Minibinder variants against a nucleotidyltransferase domain-containing protein

The target is a nucleotidyltransferase domain-containing protein from Candidatus Saccharibacteria.

Target sequence: MNTRVEQIIKKVKLQYQNIDTILLFGSALLPDWTEQSDVDIFLIDDSLNDSRSETIIDGITVEFQQDSFDNIFKDIQSEYEKLLNRNVSTMIGTSRIISSKSSEKLTKLINSAKLTLSSIPVYSEQDVKMWKYSIADYLSKLEKDIITGDNIAFYLHANYVLQNALEMSLALNGAYMPQPKYLGKLLVEKDPELFEIWNQYLEADSLTQKITILNRLEER

Starting binder sequence: MTEQEAIRDLIAVGERLAHQQRKYGDVSDPEILRQLKYLAHAAKGSEELREALRRLGFTLEDFERLSNAELVRRFKENAERGWRER

A model of the two together, with the target as the first chain:
Amino acid sequence: MNTRVEQIIKKVKLQYQNIDTILLFGSALLPDWTEQSDVDIFLIDDSLNDSRSETIIDGITVEFQQDSFDNIFKDIQSEYEKLLNRNVSTMIGTSRIISSKSSEKLTKLINSAKLTLSSIPVYSEQDVKMWKYSIADYLSKLEKDIITGDNIAFYLHANYVLQNALEMSLALNGAYMPQPKYLGKLLVEKDPELFEIWNQYLEADSLTQKITILNRLEER
Amino acid sequence: MTEQEAIRDLIAVGERLAHQQRKYGDVSDPEILRQLKYLAHAAKGSEELREALRRLGFTLEDFERLSNAELVRRFKENAERGWRER
């Protein structure tokens, strides 16, 4: 773990010594962490509610997530039933324990998160039909948006096309929705055709060219 | 898959969506819209699916008249109050 991160953790432990449990998660656990990245901390205590905050410690942004044990457990149970969302399970299940006053409660929480992370997302034939319907529906609106000169509607509808294509791709490839900064790497690995279509869309010089590119998503 | 199997699957999708919202209160707006709009599309050709939509609190006309925000809000309110037909 980076020496700068260790110094920040010492300060966080002192500042939050009355909080039941402190977890480190996110990029600070990874070898590619830089000073431009955040340090992500989860504060867990039965007195807390869901909240987010940030501060700067030693020139580094520290982001705090906070919640109660019961709320986090409920979120993890909910994620087990979801196809693509594993956000809370990832934060808890891949975390490093900085301190805890309730080791048995924390162990049960972490085990629940790891079980949820290990689940294989299951999609149905109907999920695929629903994604394909949404892609076709929003694609059909793009020509009208150009004719009416409504560029804001065009980009909103195009965003819905890409969002549905992304969700379908992740489900078909057994992947969960990542944070945006990791999405490009995931797509290069899991769906390089979608990665290429998305970049061509971003690079295209006209809305008409953008429609032609996005129409390829209906053909997949 | 037969037409009747597809209809039963779609009814189950709608019921599962409402159950998740009632139990956890956390179904995302895109997921709500995707599933409701597909159900409404399929219901144009099926009285059984139109009845399933009514159990969720919607008619086909609602999808022509209500904004996406209104559809989401109405879905969440109906799911959290439980089903009128139970």

All structures and binding outcomes here are computed predictions, and none comes from an experiment.

1. The first design combines V13M in helix 1 with P30L and Q35Y in helix 2, and is predicted to bind far more tightly than the start. Met13 keeps valine's contact with target Met130 and also reaches Gln126. Leu30 lies against target Tyr160 and Gln163, where proline had no lasting contact, while Tyr35 meets target Met130 as glutamine did. The binder shifts, and its Arg34 gains a hydrogen bond to target Asn164. No single mutation can take the credit. This design becomes the parent, the running best on which the next is built.

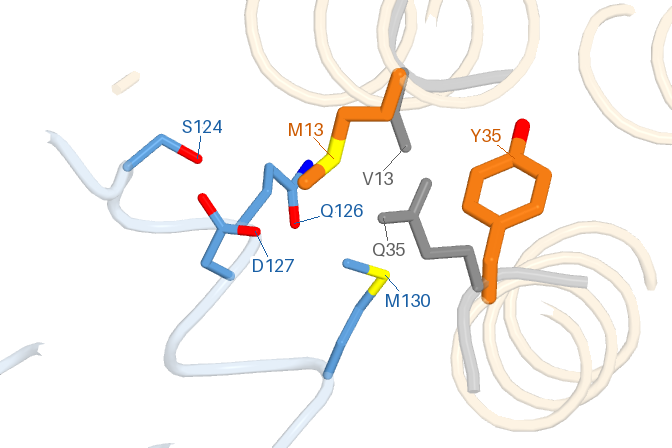
V13M and Q35Y near target Gln126, Asp127 and Met130, with old side chains gray, new ones orange and target residues blue. The close-ups each come from a single predicted structure, whose polar contacts are dashed; the text goes by what most predictions agree on, which may be fewer bonds.

2. Y35F, in helix 2, comes out behind the parent in the prediction. Either ring rests against target Met130, so the contacts do not explain why losing the hydroxyl matters. Tyr35 stays.

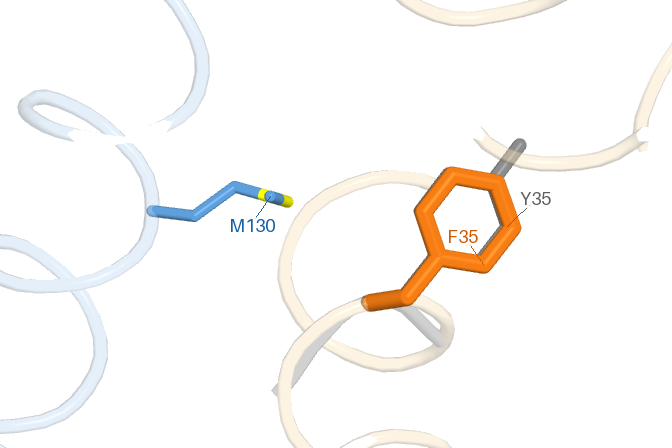
Y35F beside target Met130.

3. R34M, in helix 2, is predicted to impair binding severely. The parent's arginine lies against target Met130, Trp131 and Ser134, hydrogen-bonds to Asn164 and forms a salt bridge with Glu167. With methionine, the binder cannot be placed reliably. Losing the polar interactions is a plausible cause, and Arg34 is retained.

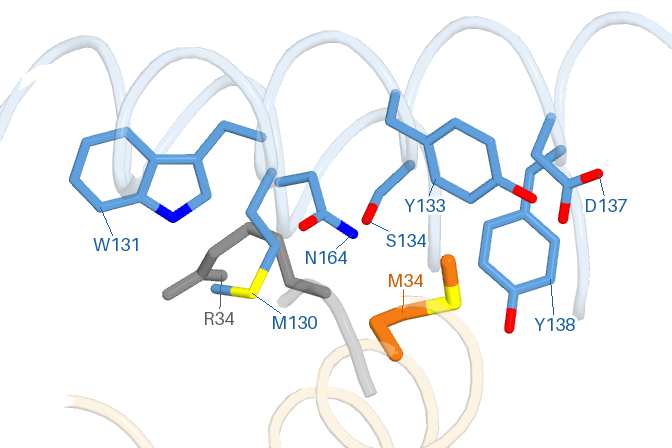
R34M with target Met130, Trp131, Ser134 and Asn164.

4. With D26N, in the loop after helix 1, the design outperforms the parent in silico. The parent's aspartate has no consistent partner, whereas asparagine hydrogen-bonds to target Asn87. An amide can donate as well as accept hydrogen bonds, which may suit this site. Binder Asn68 also gains a hydrogen bond to target Tyr138. D26N is carried forward.

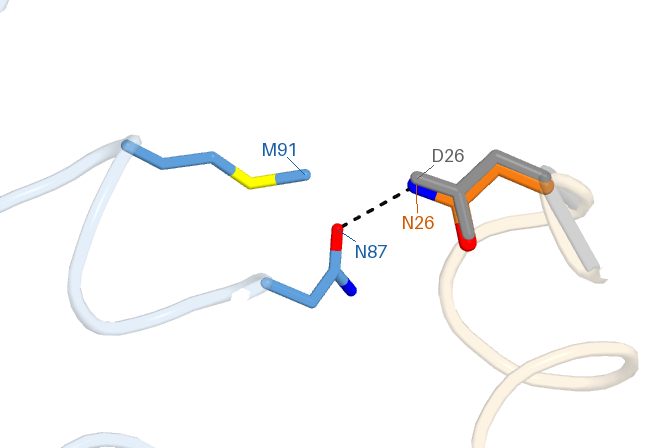
D26N near target Asn87 and Met91, with the old binder overlaid on the new pose.

5. R34G is predicted to weaken binding. Glycine only grazes target Met130 and Ser134, and arginine's links to target Trp131, Asn164 and Glu167 disappear. Removing the side chain probably leaves this patch unsatisfied, and glycine may also loosen helix 2. The parent is unchanged.

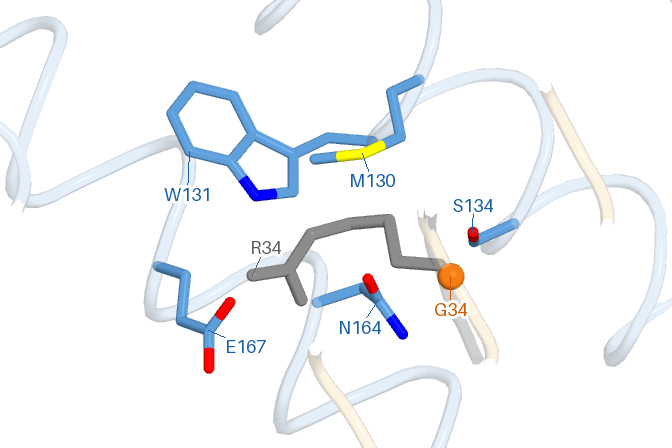
R34G with target Met130, Ser134, Asn164 and Glu167.

6. K23L, in helix 1, underperforms in silico. Lys23 forms salt bridges with target Asp67 and Asp75, and backbone hydrogen bonds link it to target Arg52 and Gln65. Leucine holds none of these, and the binder shifts, losing contacts made by its Arg16, His19 and Arg22. This acidic patch appears to need a positive partner, so lysine remains.

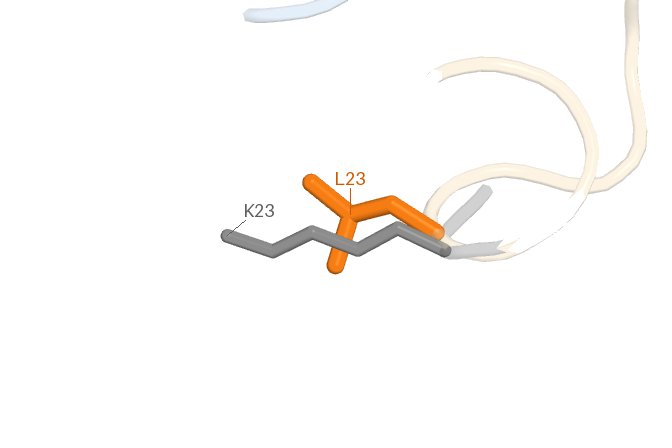
K23L, with the old binder overlaid on the new pose.

7. N68E, in helix 5, is predicted to improve binding. Glutamate keeps the hydrogen bond to target Tyr138 and now also nestles against that residue. Binder Lys37 gains a salt bridge with target Asp137. These gains seem to outweigh two potentially repulsive pairings, binder Glu68 near target Asp137 and binder Lys37 near target Lys141. This design is the new parent.

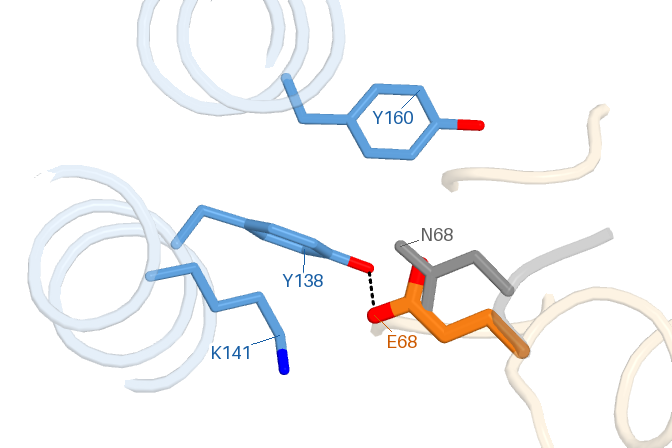
N68E among target Tyr138, Lys141 and Tyr160.

8. R34Q comes out about level with the parent in the prediction. Glutamine gives up the salt bridge and the contacts with target Trp131 and Ser134, but still touches Met130 and hydrogen-bonds to Asn164 and Glu167. Alongside the methionine and glycine variants, this suggests that hydrogen bonding matters more here than positive charge. The parent keeps arginine.

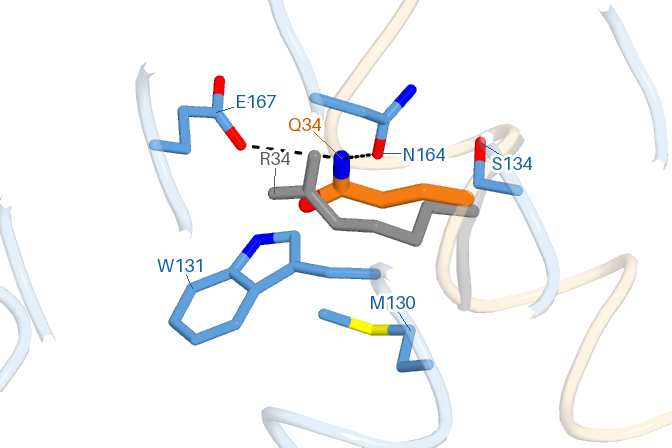
R34Q with target Met130, Asn164 and Glu167.

9. Q20Y, in helix 1, is predicted to be harmless, with no clear benefit. Glutamine contacts target Asn87, and tyrosine adds target Leu83, Val88 and a hydrogen bond to Glu79. Meanwhile, binder Tyr24 loses its packing against target Asp75, which may offset the gain. A broader contact patch need not make a better design, and Gln20 stays.

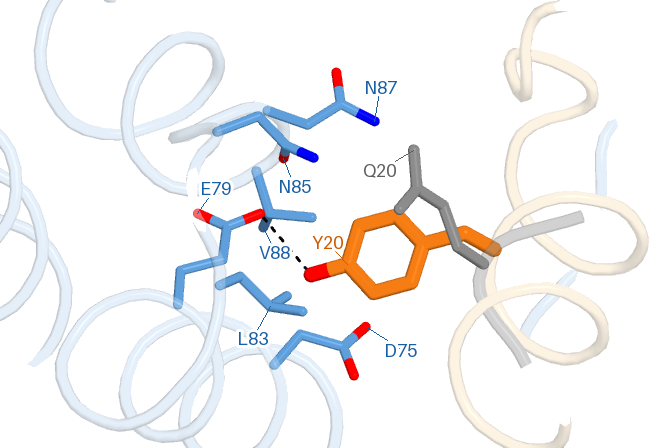
Q20Y near target Glu79, Leu83, Asn87 and Val88.

10. The design with M13L, R16K and E68A is predicted to bind more weakly. In helix 1, Leu13 retains target Met130 but loses Gln126 and Asp127. Lys16 only brushes target Ser78 and Lys82, whereas arginine lay against Lys82 and Leu83. In helix 5, Ala68 loses the hold on target Tyr138. Each side chain is shorter, but the cost cannot be assigned to any one, and none is kept.

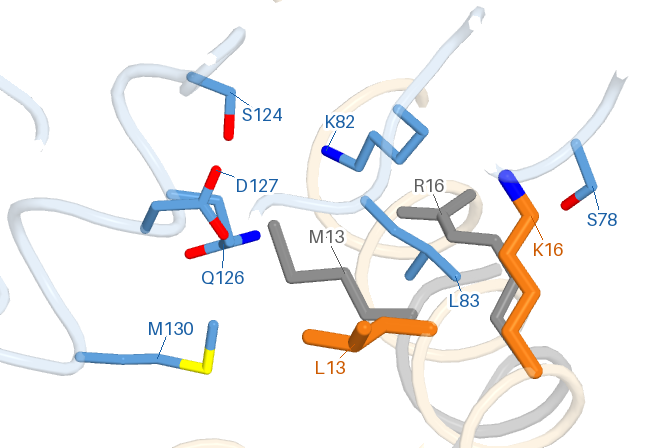
M13L and R16K with target Lys82, Leu83, Gln126 and Met130.

11. The prediction puts E68I behind the parent. Isoleucine touches target Tyr160 in place of Tyr138, and its side chain cannot hydrogen-bond. It removes the negative charge near target Asp137, but that apparently does not compensate for losing the Tyr138 interaction. Binder Glu68 is retained.

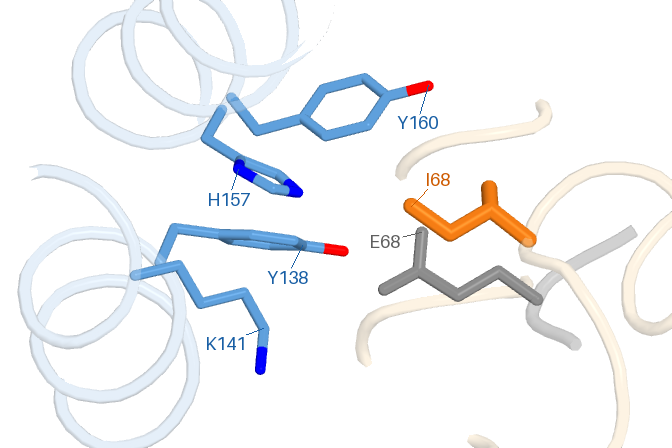
E68I near target Tyr138 and Tyr160.

12. K37Y, in helix 2, is predicted to be harmful. Lysine's salt bridge with target Asp137 gives way to glancing contacts with Tyr133, Asp137 and Tyr138. A loosely placed ring seems a poor substitute for the charge pair, and the mutation is dropped.

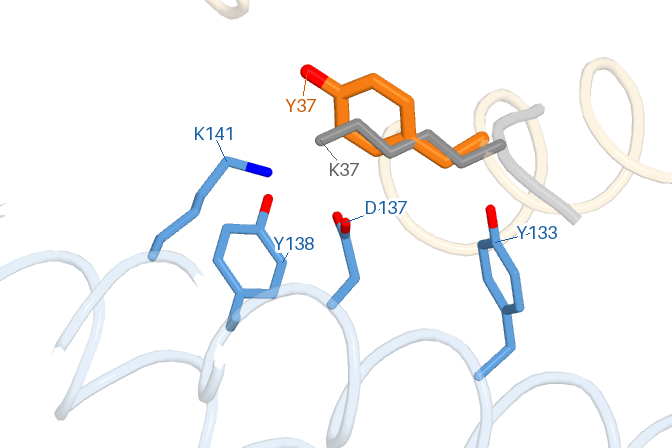
K37Y with target Tyr133, Asp137 and Tyr138.

13. Together, Q20S, R22A and L30R come out far behind in the prediction. In helix 1, Ser20 no longer reaches target Asn87, and Ala22 loses the salt bridge to target Asp50 while keeping a backbone hydrogen bond to Arg52. In helix 2, Arg30 gains a salt bridge with target Glu167 but gives up leucine's contacts with target Tyr160 and Asn164. Any of these changes could contribute, and the parent stands.

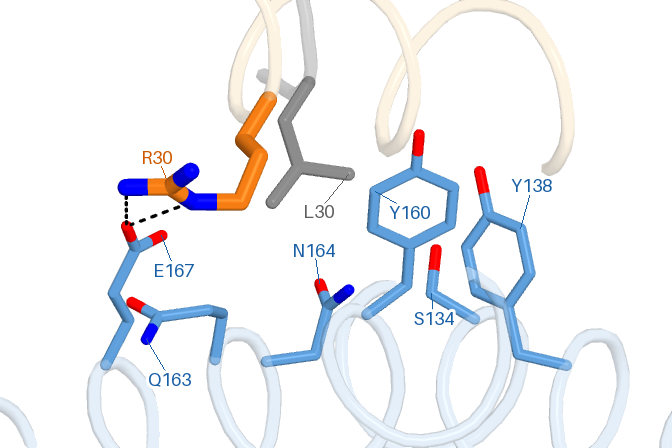
L30R near target Tyr160, Gln163, Asn164 and Glu167.

14. Q20E is predicted to impair binding. Glutamate leaves target Asn87 and only skims Asn85, while binder Arg22 and Lys23 lose their backbone hydrogen bonds to target Arg52. Since the larger, neutral tyrosine is tolerated, charge is a likelier problem than size, perhaps through repulsion from target Glu79. Glutamine is kept.

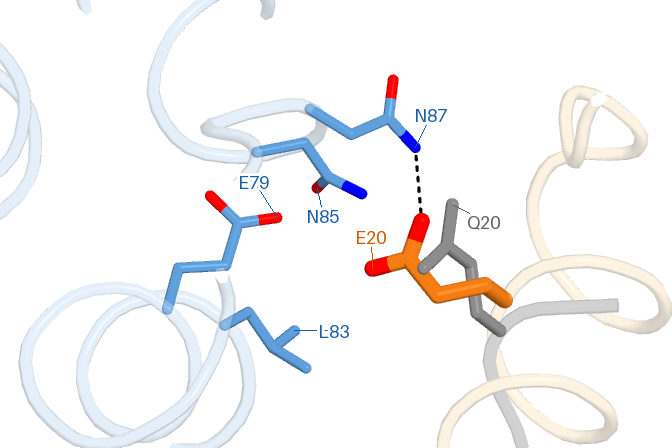
Q20E with target Glu79, Asn85 and Asn87.

15. Y24M, in helix 1, underperforms the parent in silico. Tyrosine fits against target Gln65, Asp75, Val88 and Met91 and hydrogen-bonds to Asp75. Methionine keeps target Met91, adding Asn87 and a backbone hydrogen bond to Arg52, but binder Arg22 and Lys23 lose their own bonds to that arginine. The site seems to prefer a broad ring with a polar tip, and Tyr24 stays in the binder.

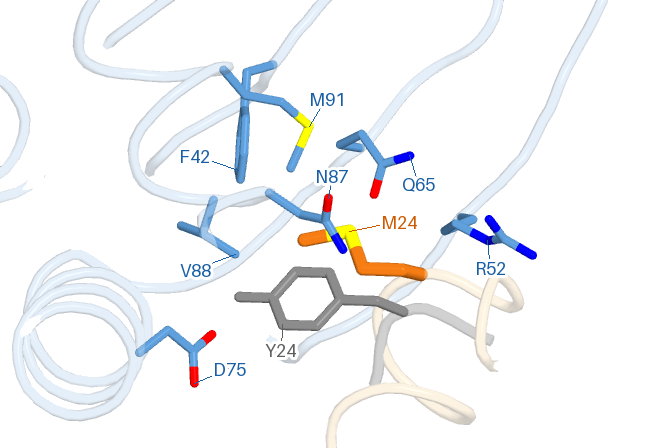
Y24M among target Arg52, Asp75, Asn87, Val88 and Met91.

16. H41Y, in helix 2, leaves predicted binding essentially unchanged. Histidine and tyrosine both lean on target Tyr133, suggesting that either ring serves. The mutation is not adopted.

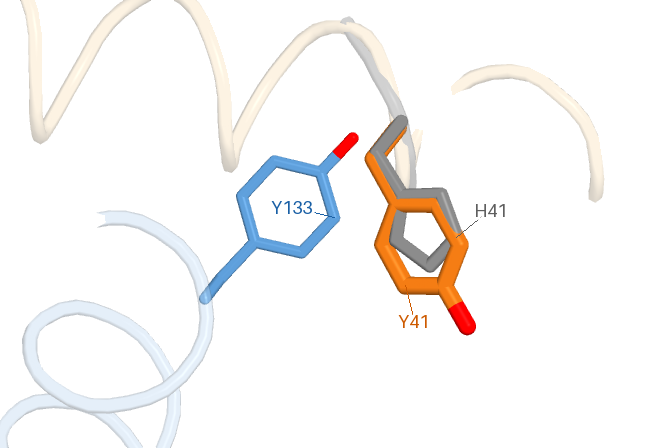
H41Y beside target Tyr133.

17. With K37D, the design is predicted to bind more weakly. The salt bridge to target Asp137 is replaced by two neighboring negative charges, which probably repel. As with tyrosine at this position, losing the charge pair appears costly, and binder Lys37 remains.

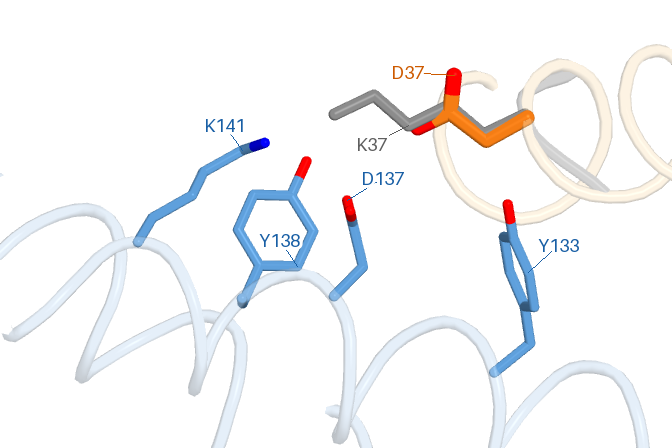
K37D near target Asp137 and Lys141.

The best overall is design 7, which carries V13M, D26N, P30L, Q35Y and N68E. It has a confidently modelled interface and is predicted to bind far more tightly than the start.

Final binder sequence: MTEQEAIRDLIAMGERLAHQQRKYGNVSDLEILRYLKYLAHAAKGSEELREALRRLGFTLEDFERLSEAELVRRFKENAERGWRER

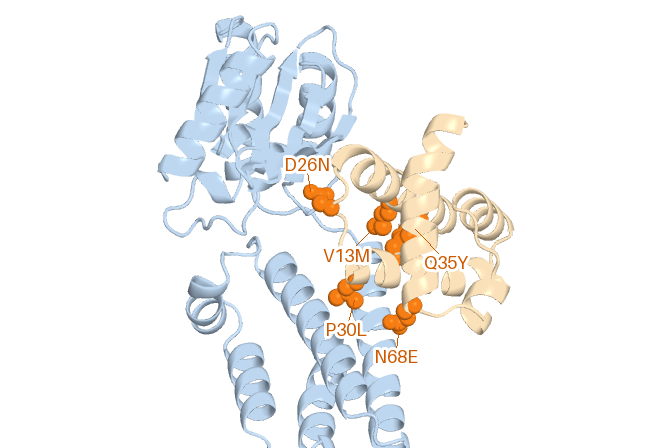
The final complex, with the target pale blue, the binder pale orange and side chains that differ from the start as orange spheres.

On binder helix 1 and the following loop, the predictions favor a positive Lys23 facing target Asp67 and Asp75, and a Tyr24 that joins nonpolar contact with a hydrogen bond to target Asp75. They also favor a neutral amide at position 26 for target Asn87. Binder position 20 accepts glutamine or tyrosine.

On helix 2, they favor a long hydrogen-bonding side chain, arginine or glutamine, at position 34 for target Asn164 and Glu167. Tyrosine is preferred to phenylalanine at 35, lysine at 37 pairs with target Asp137, and either tested ring suits 41. On helix 5, glutamate at 68 is the best tested partner for target Tyr138. Binder Met13, Arg16, Arg22 and Leu30 also appear worth keeping, although they were only changed alongside other mutations.

The predictions argue against negative charge at binder positions 20, 26 and 37. They also argue against trading the polar interactions at 23, 24, 34 or 68 for nonpolar side chains, or the salt bridge at 37 for an aromatic ring.